# Minibinder substitutions against a DUF4097 protein

The target was a DUF4097 domain-containing protein from Micrococcales.

Target sequence: MTDYEFPVTGPVRVHAKMRASDLILAAADPADVPSVARVRLIVRGSDGAAIAEATRVTFEGGDLRIEVPSTRTRLFGGSARLRIEVDVPAGSDLDVETGSGDVLASGQLGGARVKSGSGDVEIRGAEDLDGTSGSGDVSIGSVGTGHVVSGSGDVHVGTAGSLEVRTGSGDVGVDSGRDVDAATGSGDIVIKEVAGRVGLRTGSGDLIVRRAADGEVTAKTASGDIVVGIPLGTAAMLDCSSISGSVRSELTPGDGPDGEGGGAVVLRLRTVSGDVLVRRA

Starting binder sequence: SNIEEEDALILLDPDGKPVAINFDPDDPDDWIGAEDAPNLSKKSVEEAIKKGFKKVLVKAIRLFQWVR

Computed backbone of the complex, before any changes:
Amino acid sequence: MTDYEFPVTGPVRVHAKMRASDLILAAADPADVPSVARVRLIVRGSDGAAIAEATRVTFEGGDLRIEVPSTRTRLFGGSARLRIEVDVPAGSDLDVETGSGDVLASGQLGGARVKSGSGDVEIRGAEDLDGTSGSGDVSIGSVGTGHVVSGSGDVHVGTAGSLEVRTGSGDVGVDSGRDVDAATGSGDIVIKEVAGRVGLRTGSGDLIVRRAADGEVTAKTASGDIVVGIPLGTAAMLDCSSISGSVRSELTPGDGPDGEGGGAVVLRLRTVSGDVLVRRA
Amino acid sequence: SNIEEEDALILLDPDGKPVAINFDPDDPDDWIGAEDAPNLSKKSVEEAIKKGFKKVLVKAIRLFQWVR
Repeated sequence: MTDYEFPVTGPVRVHAKMRASDLILAAADPADVPSVARVRLIVRGSDGAAIAEATRVTFEGGDLRIEVPSTRTRLFGGSARLRIEVDVPAGSDLDVETGSGDVLASGQLGGARVKSGSGDVEIRGAEDLDGTSGSGDVSIGSVGTGHVVSGSGDVHVGTAGSLEVRTGSGDVGVDSGRDVDAATGSGDIVIKEVAGRVGLRTGSGDLIVRRAADGEVTAKTASGDIVVGIPLGTAAMLDCSSISGSVRSELTPGDGPDGEGGGAVVLRLRTVSGDVLVRRA
Repeated sequence: SNIEEEDALILLDPDGKPVAINFDPDDPDDWIGAEDAPNLSKKSVEEAIKKGFKKVLVKAIRLFQWVR
């Protein structure tokens, strides 16, 4: 185990480059202003001590850099890798590149930029996030503004202010969002709750918004169903079509928004060979 | 309560398989692609047509009404 401590007076910028090693970063509670940033290199596998000794850790001008050398079987043995633990102040930035190693960041970050090959990425909180993944899954707790591109991994976001997600063949889940734009080629998109502008697209998969309280939902799929739930007291303007499926509403036709306490949402829903269902949430 | 019809465009591959759809024919870039191409452009569709893909006009059933 190799420890580094660097004096700090506020947020730092973390730059990590690794392949198979894992990164675990903790941003401190905003109420607890730490006097140091800390890096711990924890050995995994039989030749991890050599990789730890070859790993470069530097801190200059607020930039904390961690560079893990490439692993070669003959030089480091077969499965040598590290667990890299980093402690930083709240609001610190993270810029990480990984191959198959996982990234876990807890606490509240300022900006996060993540590039992953096949490693999984979990970011619990960030003001701004830009993520790219090949086949690893991406999980985000909360984000102010998020942008995620994935090849074949799933993407889940708890809470977002503004979110754009694109994936080739993964599923997309969002628990709550204000402005959400999500697209997948082959996969489902499920939004639990939205009260703003939502654009959903998939080629092969279902599009589900469980609760649309206000604003506008646009959803388009070729081979899949579209289901949108409307809370009691909200009026919905339906503009829904299917080429060969059914279009149904479980709600009562009416004349538009009630003048008393009612919200309104516009639903623009389109599928080719699936059904469109508008239901009570 | 009103059932209407609207135009849509389907892009078929040379074997007749649907691979993309455009629900807004007045916007030539508004294509939803299958599996590998969630967003197609006008240029990509034009190139596909040169390779034997076919663009076909179809009608969709549209429900346009207020509900609550």

Every structure and binding effect described here was predicted by computation, not measured.

## Trial 1: F23→D

Binder F23, in a loop, rested against target I243, R270, T271 and V272. For this binder, F23→D was predicted to hinder binding, and the starting design remained the incumbent, the best so far. The variant could not be placed with confidence. A short, charged side chain probably could not replace the broad nonpolar surface of the ring.

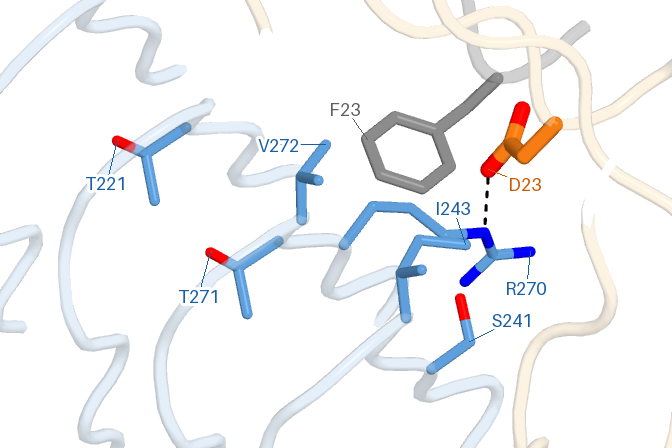
F23→D, with the old side chain in gray, the new one in orange, and target residues including I243, R270 and V272 in blue. Here and below, any dashes link polar atoms that lie close in one sampled model; the text follows the consensus of the predictions, so the two can differ.

## Trial 2: R68→P

R68, the binder's last residue, formed a salt bridge with target D258, touched A235, and hydrogen-bonded to T252, G256 and R280. Taken alone, the R68→P variant was expected to bind less tightly than the incumbent and was set aside. Its modelled position was unreliable. Proline has neither a positive charge nor a backbone NH, so it likely could not sustain this polar network.

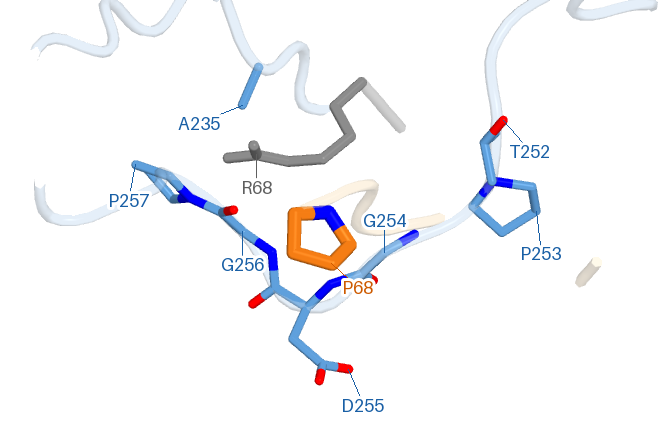
R68→P, with the variant overlaid on the earlier design's pose, near target A235, T252 and G256.

## Trial 3: F64→R

F64, on the binder's third strand, lay against target M237 and D239. The short prediction for F64→R was better binding, and the variant became the incumbent. R64 kept contact with D239, while binder E6 no longer sat close to that like-charged target residue. A positive side chain plausibly suited this acidic spot better than an aromatic ring did.

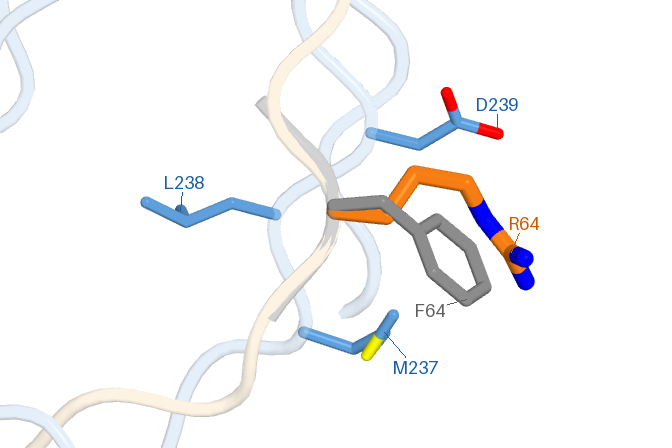
F64→R beside target M237, L238 and D239.

## Trial 4: R68→P

In the incumbent carrying R64, binder R68 still paired with target D258 and contacted A235, T252, G256 and R280. In the R68→P variant, the modelled interaction was greatly weakened, so R68 stayed. No trustworthy bound arrangement emerged. Losses in both backgrounds suggested that the binder's end depended on arginine's charge, its backbone hydrogen bonding, or both.

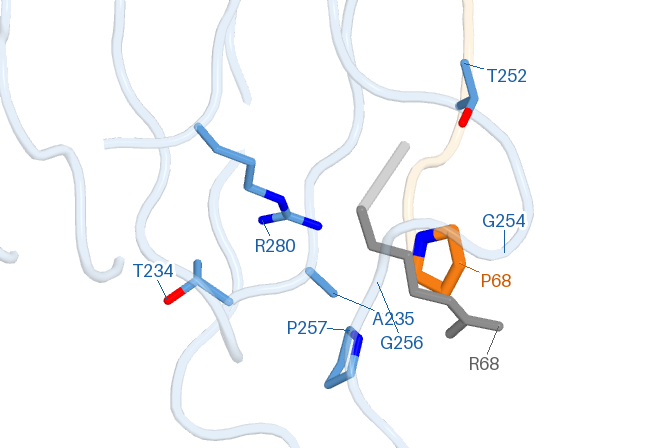
R68→P among target A235, T252, G256 and R280.

## Trial 5: I32→Y

The binder's loop residue I32 leaned on target K220. With I32→Y, predicted binding went down against the incumbent, which was retained. Y32 only grazed target R201, T202, G203, K220 and A222. The larger, flatter ring apparently traded a snug fit along the lysine's hydrocarbon stem for glancing contacts.

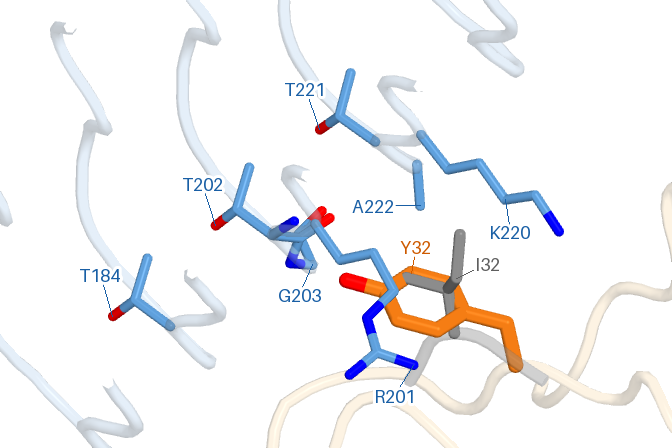
I32→Y near target R201, K220 and A222.

## Trial 6: F23→Y

The ring of binder F23 covered target I243, R270, T271 and V272. Compared with the incumbent, F23→Y produced looser computed binding and was dropped. Y23 gained hydrogen bonds to the backbone of target T271 and V272 but lost contact with I243. Taking a hydroxyl out of water has a cost, which the new bonds may not have repaid.

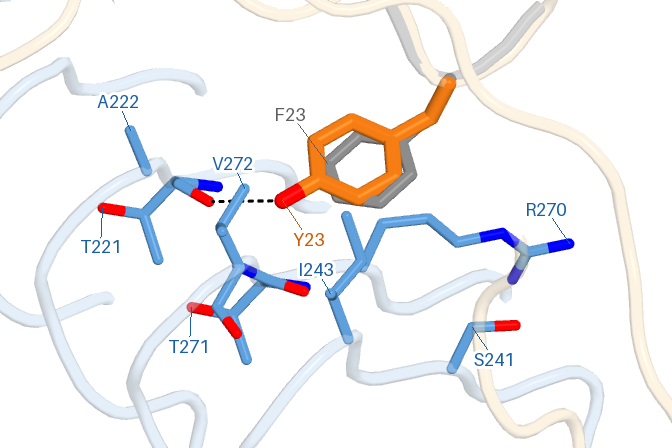
F23→Y with target I243, R270, T271 and V272.

## Trial 7: R62→A

On the third strand, binder R62 formed a salt bridge with target D239 while lying near the like-charged target R270. R62→A hindered modelled binding, leaving the incumbent in place. A62 scarcely reached target C240 and S241. Binder E6 now lay near target D239, and binder R64 near target R270, both pairings of like charges. The lost salt bridge probably outweighed any relief from repulsion at position 62.

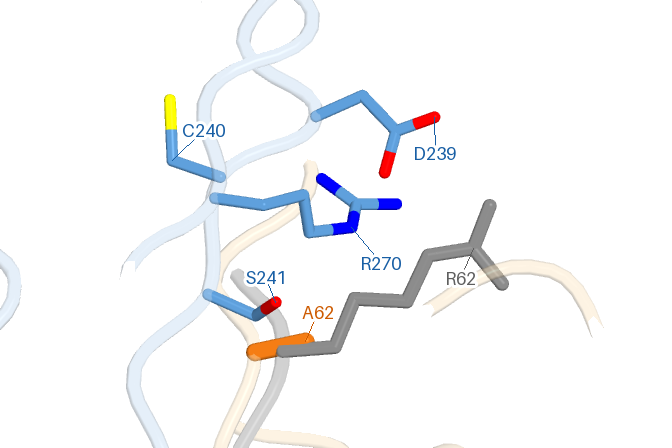
R62→A opposite target D239, C240, S241 and R270.

## Trial 8: R62→S

This substitution put a small polar residue in place of binder R62, the partner of target D239. On its own, R62→S was expected to bind less tightly than the incumbent and was not kept. S62 hydrogen-bonded to target S241, but binder E6 lost its own bond to S241 and its salt bridge with target R270. Added packing by binder I21 and F23 did not compensate. Like alanine, serine presumably lacked the reach and charge that D239 favored.

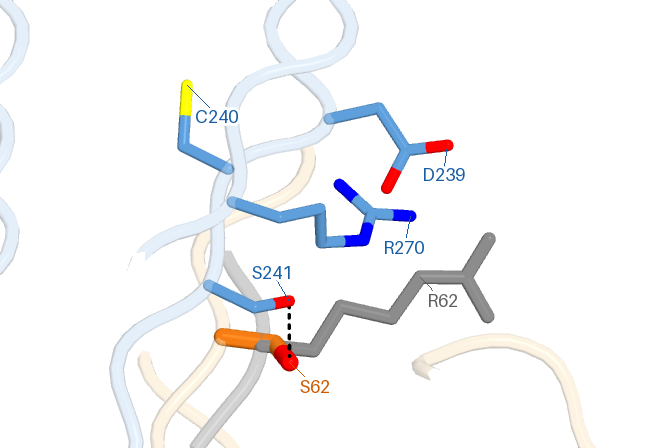
R62→S alongside target D239, S241 and R270.

## Trial 9: W66→V

Binder W66, on the third strand, spread across target A235, A236, M237, D255, G256, P257 and A264, and shared a backbone hydrogen bond with G254. In short, the prediction for W66→V was far worse binding, and W66 stayed. The variant's placement was too uncertain to assign contacts. Valine was likely much too small to cover the surface that tryptophan spanned between the target's strand and loop.

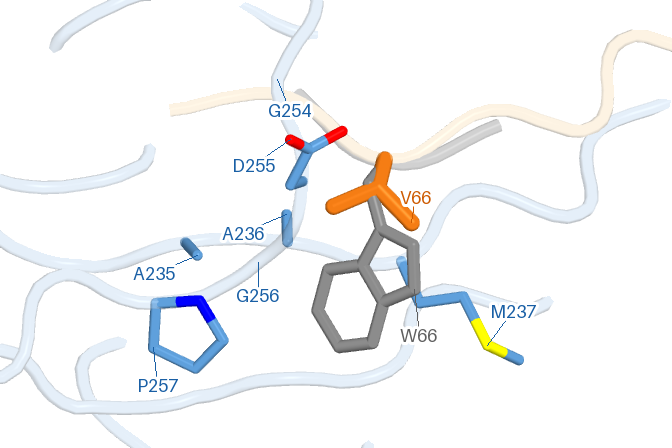
W66→V amid target A235, M237, G256 and P257.

## Trial 10: E6→M

From the first strand, binder E6 hydrogen-bonded to target S241 and formed a salt bridge with R270. In the E6→M variant, the computed interaction was weakened, so the incumbent stood. M6 merely brushed S241. Methionine has a similar reach but no carboxylate, which suggested that the polar bonds were what mattered here.

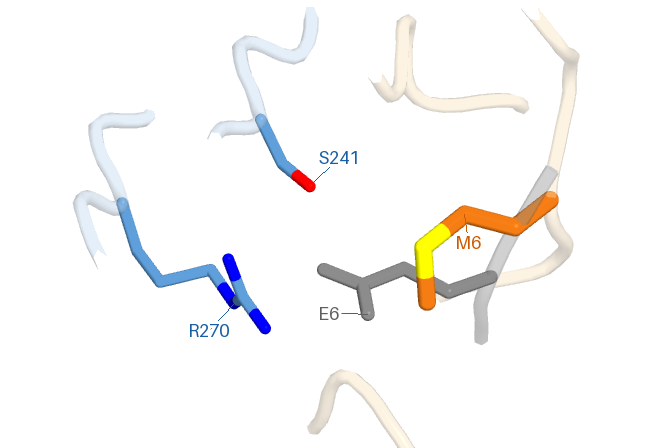
E6→M next to target S241 and R270.

## Trial 11: A8→E

Binder A8, also on the first strand, had no consistent contact with the target. A8→E sent predicted binding down relative to the incumbent and was discarded. Without a dependable bound structure, contacts could not explain the loss. One possibility was that a charged group fitted poorly beside the nonpolar target I243.

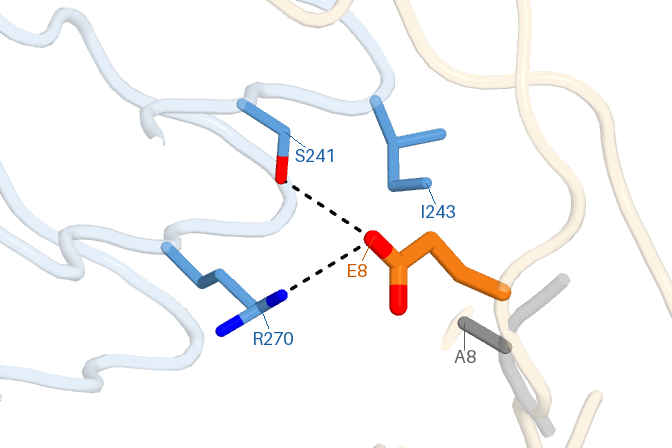
A8→E in the vicinity of target S241, I243 and R270.

## Trial 12: I21→V

I21, on the binder's second strand, sat against target V272. Relative to the incumbent, I21→V produced tighter predicted binding and was carried forward. V21 kept the V272 contact, and binder I10 now reached that residue too. Trimming the side chain may have let its neighbors settle closer to the target.

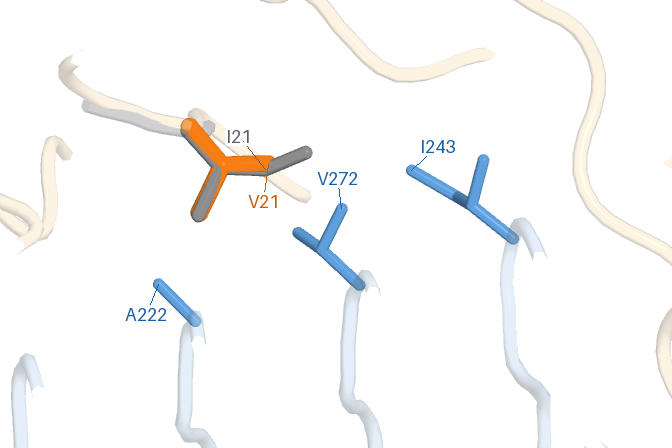
I21→V with target A222, I243 and V272.

## Trial 13: A8→V

In the new incumbent, binder A8 just skimmed target I243. For this binder, A8→V was predicted to help binding, and it joined R64 and V21 in the incumbent. V8 nestled against I243, binder V21 gained contact with target A222, and binder F23 gave up its own contact with I243. Valine probably supplied the nonpolar surface that alanine was too short, and glutamate too polar, to offer.

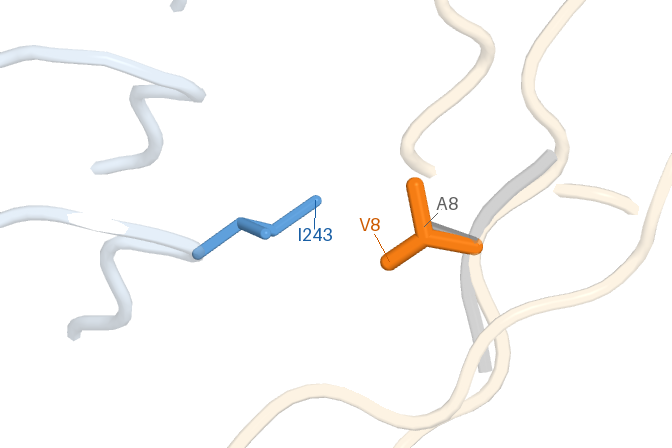
A8→V beside target I243.

## Trial 14: N39→P

The binder's loop residue N39 made no lasting target contact in the incumbent. Taken alone, the N39→P variant was expected to bind about as tightly, and N39 was kept. P39 likewise found no regular partner. This position seemed peripheral enough to tolerate proline's restricted backbone.

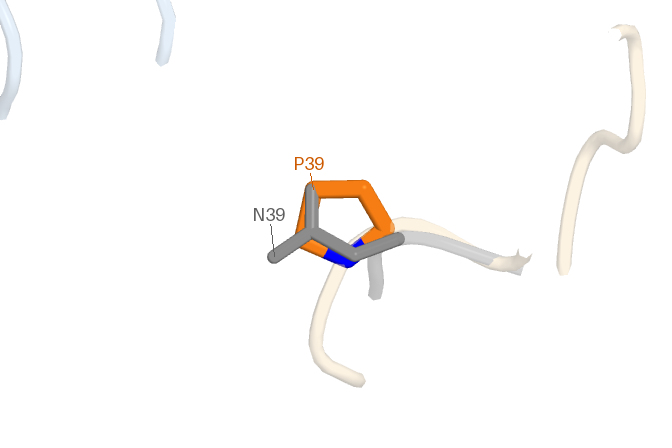
N39→P, with no target residue near enough to be drawn.

## Trial 15: I10→E

Binder I10, on the first strand, made only faint contact with target I243. The prediction for I10→E was essentially no change, and the incumbent stood. E10 did not engage the target consistently, and binder E6 lost its bonds to target S241 and R270. Meanwhile, binder V21 and F23 gained packing against target I243, and F23 against S241 as well. These gains and losses may have roughly cancelled.

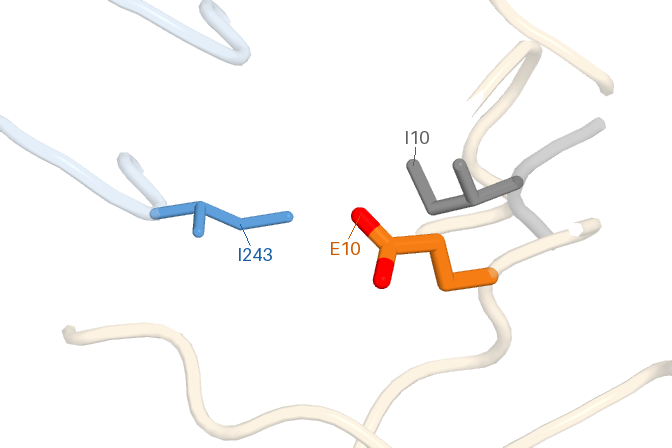
I10→E near target I243.

## Trial 16: F23→Y

Binder F23 now lay against target K220, R270, T271 and V272. In the F23→Y variant, the predicted interaction was again weakened, and phenylalanine was retained. Y23 preserved that packing and added hydrogen bonds to the backbone of target T221 and V272, so the contacts alone did not explain the loss. As in trial 6, the cost of burying a hydroxyl was a plausible cause.

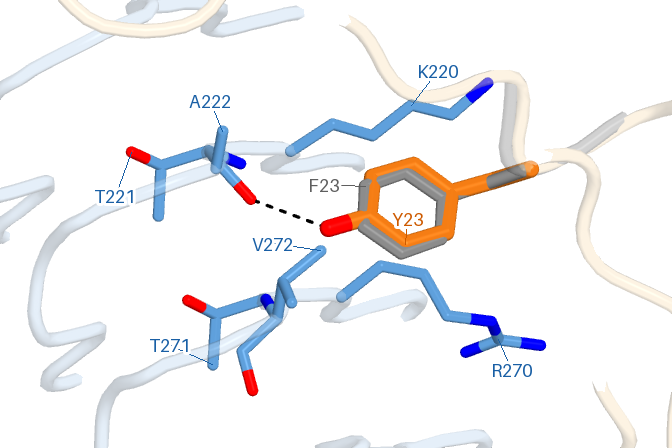
F23→Y among target K220, T221, R270 and V272.

## Trial 17: A34→W

A34, in a binder loop, lightly touched target G203, S204 and A222. Compared with the incumbent, A34→W produced tighter modelled binding and was adopted. W34 pressed against target A222 and V272 and hydrogen-bonded to S223, while its backbone bonded to S204. Binder V21 lost contact with A222. Tryptophan likely suited these target loops because it combines a broad nonpolar face with a hydrogen-bond donor.

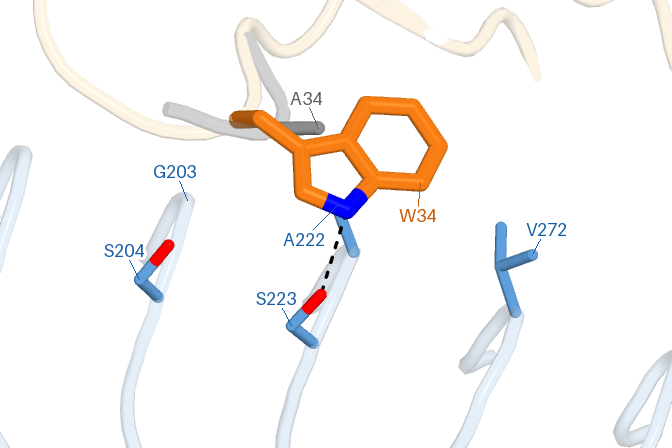
A34→W with target S204, A222, S223 and V272.

## What the target wanted from a binder

The best design carried A8→V + I21→V + A34→W + F64→R. It was predicted to bind far better than the starting design, and its interface was modelled with confidence.

Final binder sequence: SNIEEEDVLILLDPDGKPVAVNFDPDDPDDWIGWEDAPNLSKKSVEEAIKKGFKKVLVKAIRLRQWVR

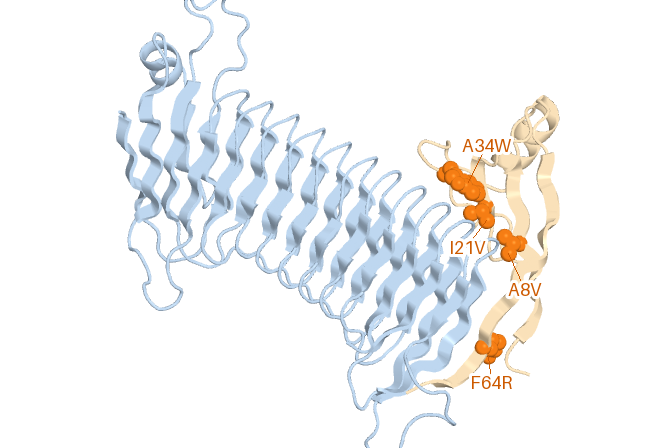
The whole final complex, with the target in pale blue, the binder in pale orange, and side chains that differ from the start as orange spheres.

The predictions favored a binder whose third strand paired with the target's backbone, joining binder L63, Q65 and V67 to target C240, L238 and A236. Near the end of that pairing, they called for a large aromatic at binder position 66 and arginine at 68. Valine and proline, respectively, caused the largest predicted losses.

They also favored complementary charges. In the final model, binder R62 and R64 both formed salt bridges with target D239, and binder E6 with target R270. Binder D30 paired with target K220, though that position was never varied.

Around target A222, I243 and V272, the preferred binder side chains were nonpolar and matched in size: valine at 8 and 21, phenylalanine at 23 and tryptophan at 34. Beside target K220, isoleucine fared better than tyrosine at binder position 32.

The predictions argued against acidic residues at binder positions 8 and 23, against removing the charge at 6 or 62, and against tyrosine at 23 despite its extra hydrogen bonds. Binder positions 10 and 39 tolerated the substitutions tried, with no predicted gain.